Target, CST complex subunit TEN1 from Thoracicalcarea: MNDSAAHVRTSLEELSCVVTTAGWPSLRLRALGWLRGYQVATNSGYLESVGEPLGPHTVPVDLRLVDSPPANKLVEVFGELQIVDGRPCILAKFFSEADGVDATLYHRATQKLADRYPQIQR

Starting design, a 94-residue minibinder: ERRVIFPAIDDEVVDVLIEFFVDNGYDKDIAEAAVEEFFENLTVTEEDGRVVVKIKDDDGNVIYTVTISEEDVDELLEELLILFIMRKLRRRRQ

The site combined a target helix, running through L105 to R116, with neighbouring loops and strands bearing R28, R30, F78, K93, F94 and S96. Binder helix 1 lay along the target helix, strand 3 met target F94 and F95, and helix 3 reached across the strands to target V101 and Y106. All structures and binding effects were computed rather than measured.

## Round 1: E12R+D23E

The binder was modified through E12R+D23E, and its predicted affinity rose. R12 kept the packing and backbone hydrogen bond to target Y117. Whereas D23 had no stable partner, E23 formed a salt bridge with target K112, so its longer reach plausibly explained the gain. Both mutations were carried forward as the running best.

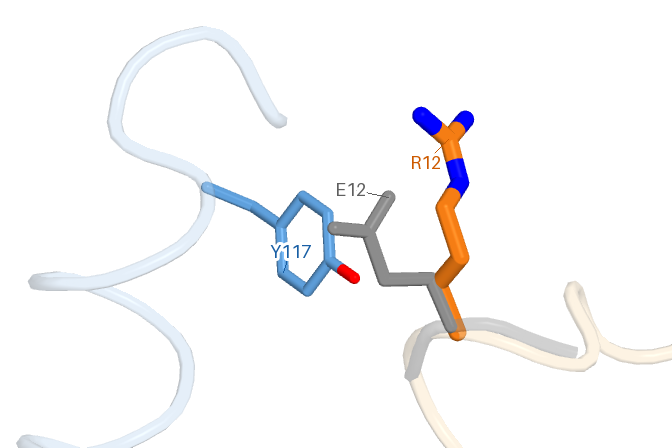
E12R beside target Y117, with the old side chain in gray, the new in orange and the target in blue. Dashes in these pictures mark polar contacts in a single prediction; the description keeps to bonds found in a majority of the models.

## Round 2: L17G+E23Q

Predicted binding by the L17G+E23Q variant trailed that of the running best. G17 scarcely reached target L113, which leucine had covered, and neutral Q23 gave up the salt bridge to target K112. Either loss could have mattered, as could glycine's tendency to loosen a helix.

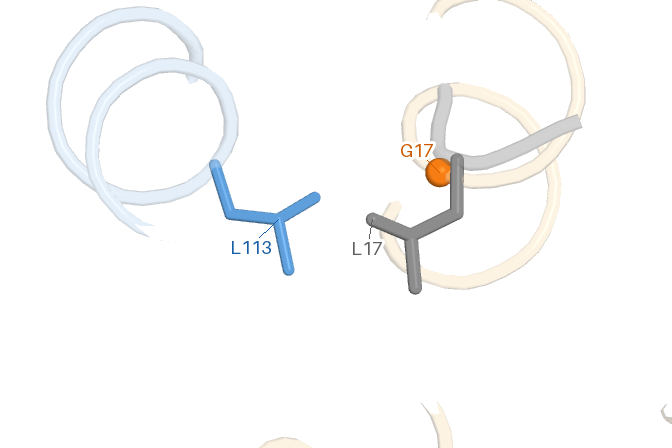
L17G beside target L113.

## Round 3: I82V+M86L

I82V+M86L was predicted to be a wash. The smaller V82 retained target T110 but left Y106 and A109, while L86 kept methionine's contacts except target D102. This packing appeared to tolerate trimming, but as with every tie, the running best stayed unchanged.

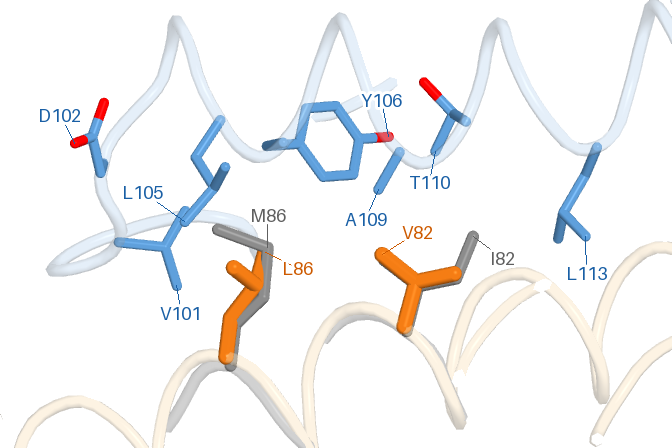
I82V and M86L among target V101, D102, Y106, A109 and T110.

## Round 4: F20Y+I82V

With F20Y+I82V, modelled binding deteriorated. Y20 kept the ring's contacts and added a hydrogen bond to the target L105 backbone, but binder N24 lost its hydrogen bond to target R108. V82 again touched only target T110. Since I82V had been tolerated alongside M86L, the added hydroxyl was the likelier cause.

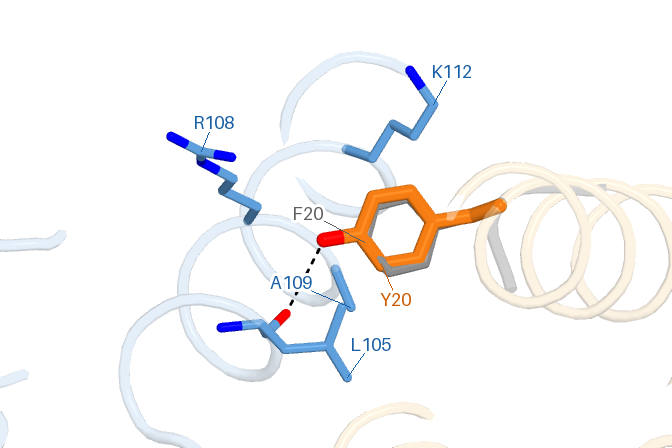
F20Y with target L105, R108, A109 and K112.

## Round 5: E79W+L80Q

For E79W+L80Q, the computed verdict on binding was unfavorable. Binder E79 had formed a salt bridge with target R30 and hydrogen bonds with S96 and Y106; tryptophan instead rested against target F78 and T110. Binder E75 also lost its bridge to R30. A new hydrogen bond from Q80 to target S96 apparently could not compensate.

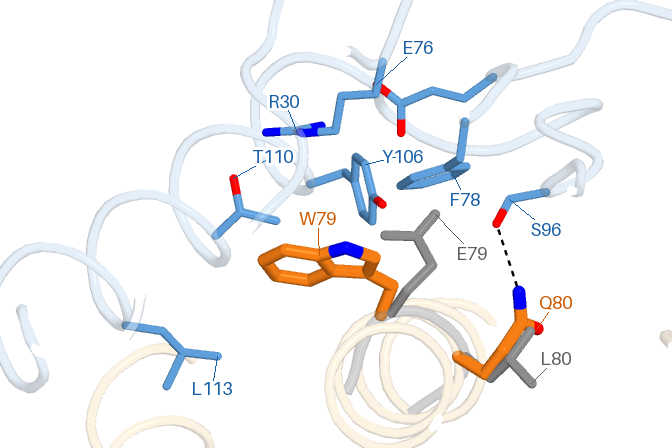
E79W and L80Q with target R30, F78, S96, Y106 and T110.

## Round 6: L17V+E79V

When the binder received L17V+E79V, its predicted affinity held steady. V17 preserved the hydrophobic contact with target L113. V79 still lay against target F78 and Y106 but lacked glutamate's polar bonds, and the contacts did not explain why that loss was tolerated.

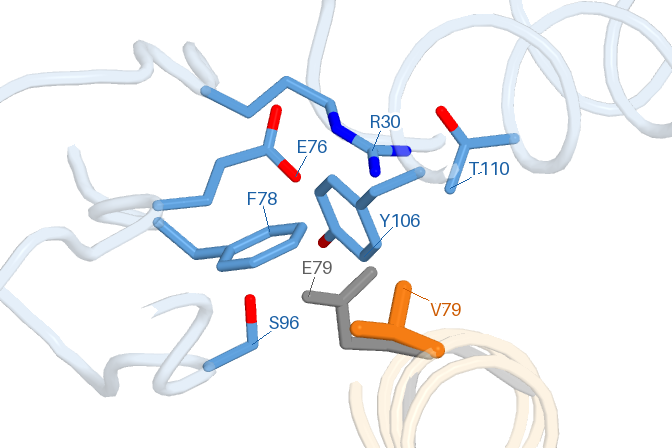
E79V with target R30, F78, S96 and Y106.

## Round 7: D72K+R87V

Modelled binding by the D72K+R87V variant resembled that of the running best. K72 replaced salt bridges to target R28 and K93 with a nearby like charge, and V87 dropped the hydrogen bonds to the target E97 and D99 backbone. New links, from K72 to the target A5 backbone and from binder E19 to target K112, may have offset this.

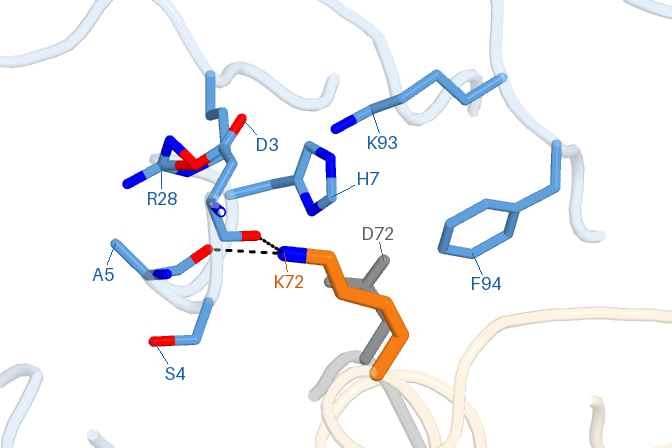
D72K with target A5, H7, R28, K93 and F94.

## Round 8: E75Y+R87I

E75Y+R87I was a predicted setback. Y75 bonded to the backbone of target S4 and A6, abandoning H7, R30 and F78. I87 touched target G100 and V101 without arginine's hydrogen bonds. Those bonds had seemed dispensable in round 7, which pointed to the bulky tyrosine as the more probable cause.

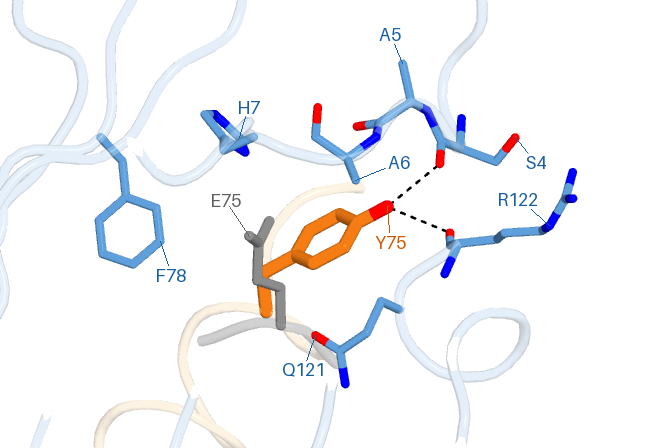
E75Y with target S4, A6, H7 and F78.

## Round 9: L17Q+I82R

With L17Q+I82R, computed binding weakened relative to the running best. Q17 exchanged packing against target L113 for a hydrogen bond to the A109 backbone. R82 kept isoleucine's neighbours but brought positive charge close to target R30. Lost hydrophobic contact and repulsion may both have contributed.

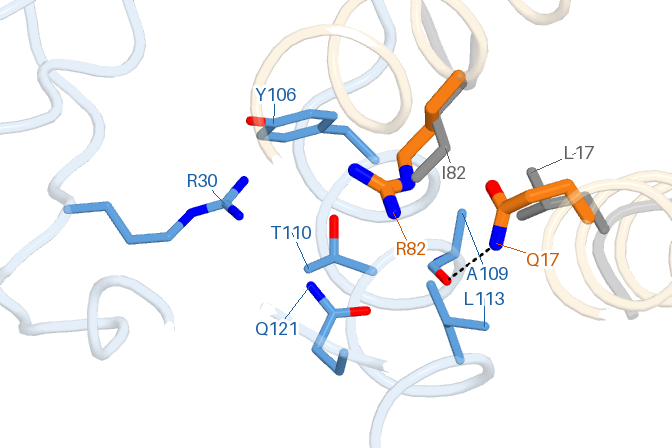
L17Q and I82R with target R30, Y106, A109 and L113.

## Round 10: D72S+E79F

The predicted verdict on D72S+E79F was strongly unfavorable. S72 lost the salt bridges to target R28 and K93, and F79 lost the polar bonds to target R30, S96 and Y106. Bridges from binder E71 and E75 also disappeared. Removing charge pairing across this whole basic patch probably accounted for the large drop.

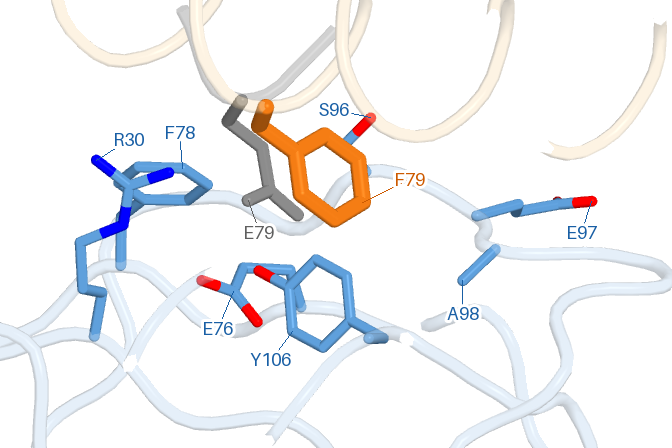
E79F with target R30, E76, S96 and Y106.

## Round 11: F20I+R90K

Modifying the binder through F20I+R90K left its expected affinity about level. I20 retained target A109 and K112 but not L105 or R108, while K90 hydrogen-bonded to the target G100 backbone. Helix 1 lost further packing, perhaps balanced by helix 3 gaining contact with target A109 and L113.

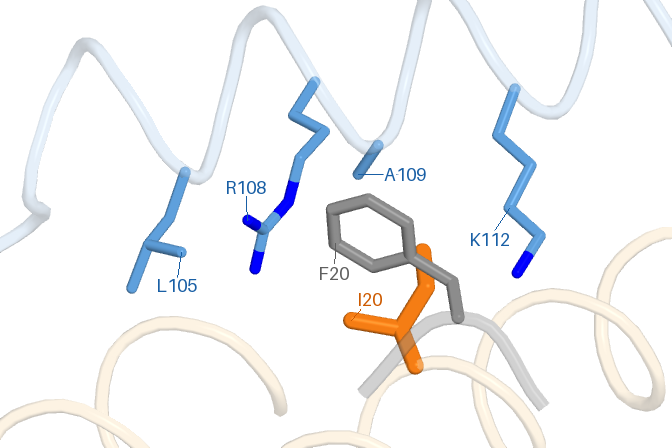
F20I with target L105, R108, A109 and K112.

## Round 12: V16I+F20S

Computed binding by the V16I+F20S variant was close to that of the running best. I16 kept valine's partners, whereas S20 touched only target K112. Binder F21 picked up target A109 and binder E19 paired with K112, suggesting that neighbours could cover for the missing ring.

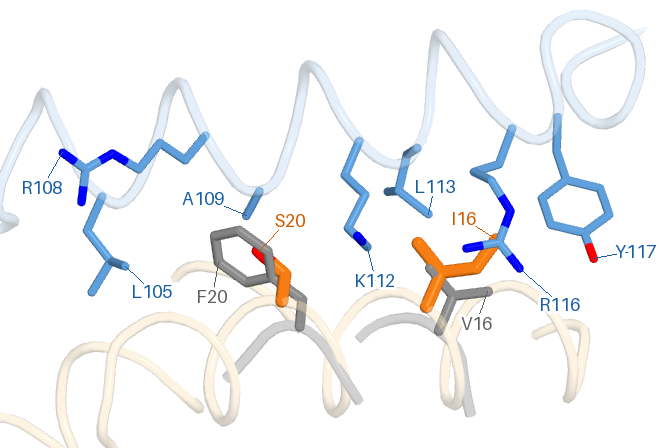
V16I and F20S with target L105, A109, K112, L113 and Y117.

## Round 13: V13A+E79M

V13A+E79M was predicted to be a step back. A13 lost target L113, although it gained a backbone hydrogen bond to Y117. M79 lay against target F78, F94, S96 and Y106 but could not pair with R30. The nonpolar packing apparently did not make up for the combined losses.

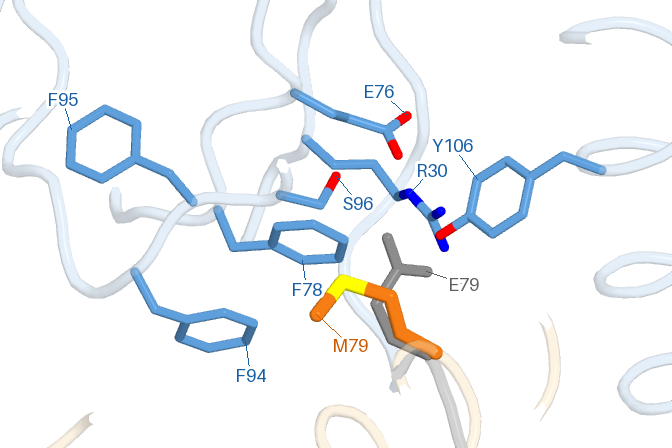
E79M with target R30, F78, F94, S96 and Y106.

## Round 14: F21V+L80I

With F21V+L80I, modelled binding held steady. Neither new side chain made lasting contact, and target L105 lost its packing with binder positions 21, 24 and 26. Gains elsewhere, including a salt bridge from binder E19 to target K112, may have compensated.

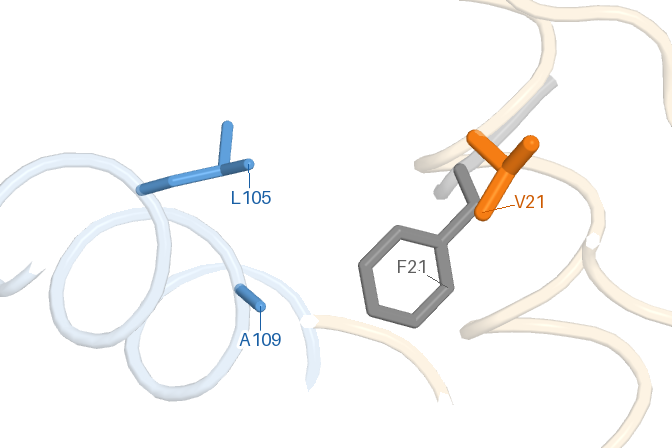
F21V with target L105 and A109.

## Round 15: I68V+R90M

For I68V+R90M, the computed verdict was neutral. V68 still met target F94, and M90 settled against target V101, which arginine had only grazed. The largely unchanged interface was consistent with this result.

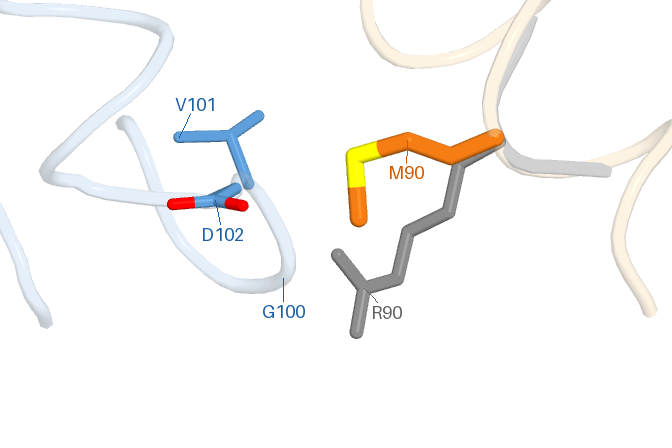
R90M with target G100, V101 and D102.

## Round 16: V16A+E79L

When V16A+E79L was introduced, predicted affinity fell sharply. A16 kept target Y117 but no longer reached K112, L113 or R116. L79 retained only target F78, and binder R87 lost target D99 and V101. Weakening both binder helices at the interface together may explain the size of the fall.

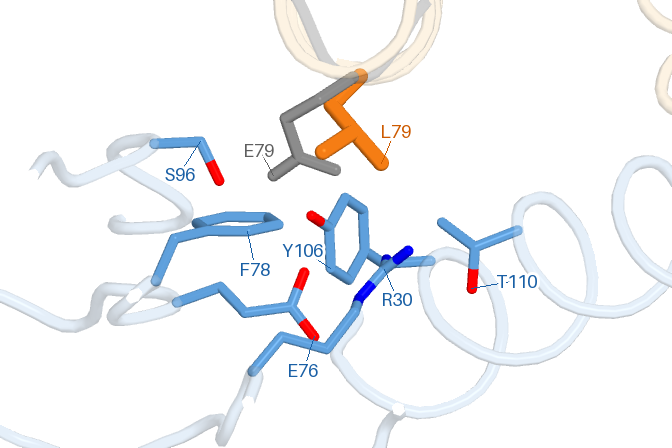
E79L with target R30, F78, S96 and Y106.

## Round 17: N24E+E75D

Predicted binding by the N24E+E75D variant surpassed that of the running best. E24 turned a hydrogen bond with target R108 into a salt bridge. The shorter D75 kept its hydrogen bonds to target H7 but released R30 and F78, while binder E78 gained a bridge to target R9. Better charge pairing was a plausible cause, although neither mutation was tested alone. Both were carried forward.

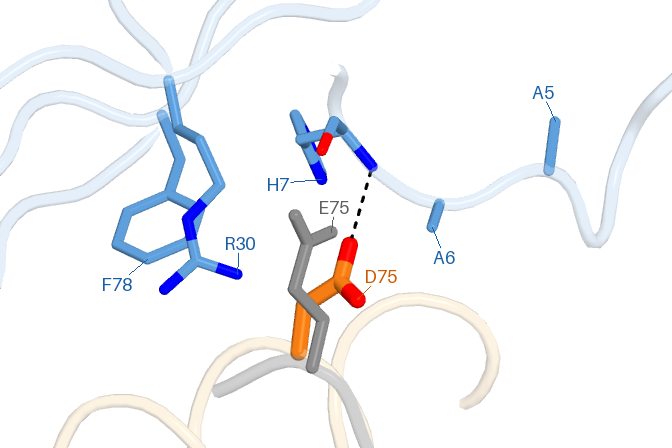
E75D with target A6, H7, R30 and F78.

## Round 18: V13I+V16I

V13I+V16I was predicted to make little difference against the updated running best. I13 moved from target L113 to Y117, I16 relinquished Y117, and binder D10 gained a hydrogen bond to it. The extra bulk seemed mainly to redistribute contacts.

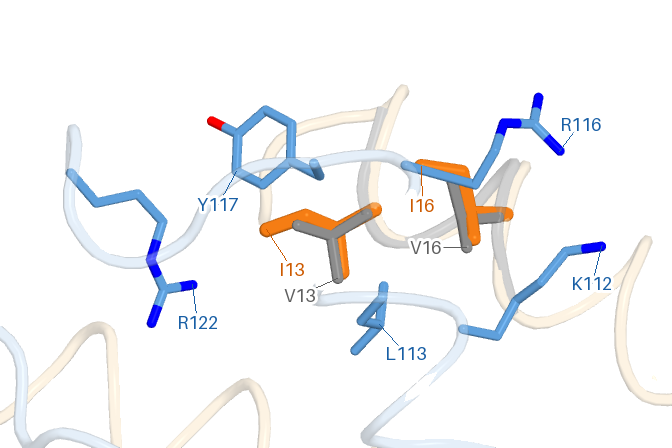
V13I and V16I with target K112, L113, R116 and Y117.

## Round 19: L83H+M86I

With L83H+M86I, computed binding stayed about level. H83 kept target A98, V101 and Y106, and I86 kept all of methionine's partners, suggesting that this surface accepted varied shapes. Binder D75 gained a salt bridge to target R30, while binder E79 lost target S96.

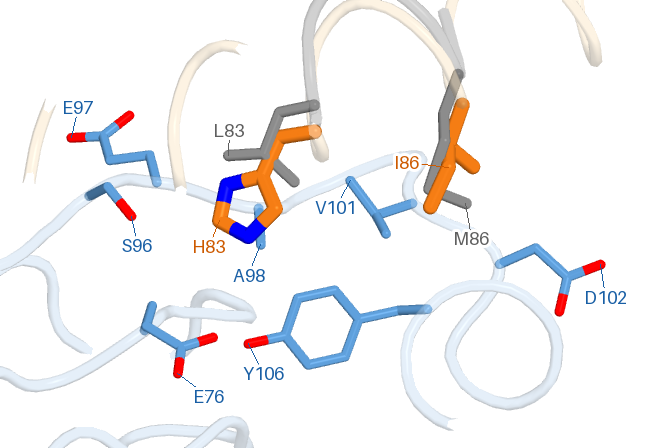
L83H and M86I with target A98, V101, D102 and Y106.

## Final design and target preferences

The best design overall came from round 17 and carried E12R+D23E+N24E+E75D. It was predicted to bind better than the start, and its interface was modelled with confidence.

Final sequence: ERRVIFPAIDDRVVDVLIEFFVEEGYDKDIAEAAVEEFFENLTVTEEDGRVVVKIKDDDGNVIYTVTISEEDVDDLLEELLILFIMRKLRRRRQ

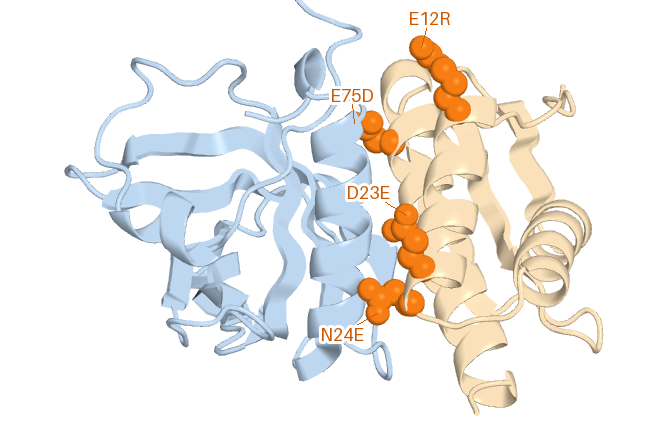
The final complex, with the target in pale blue, the binder in pale orange and side chains that differ from the start as orange spheres.

The predictions favored hydrophobic packing bordered by acids facing the target's basic residues, though paired mutations left each position's role an inference. On binder helix 1, this meant valine or isoleucine at 13 and 16 and leucine or valine at 17, covering target L113 and Y117. Glutamates at binder 19, 23 and 24 complemented target R108, K112 and R116.

On binder helix 3, the favored arrangement placed aspartate at 72 near target R28 and K93, an acid at 75 beside target H7, and glutamate at 78 near target R9. Glutamate at binder 79 linked target R30, S96 and Y106; among variants replacing it, only the one with valine held level. Binder 82, 83 and 86 supplied nonpolar packing around target Y106 and tolerated some variation, as did binder 21, 68, 87 and 90. Binder position 20 needed no aromatic ring.

The predictions argued against binders with alanine at 13 or 16, glycine or glutamine at 17, tyrosine at 20 or 75, or arginine at 82. Least favored was a large hydrophobic residue at 79 combined with loss of the acid at 72 or the packing at 16.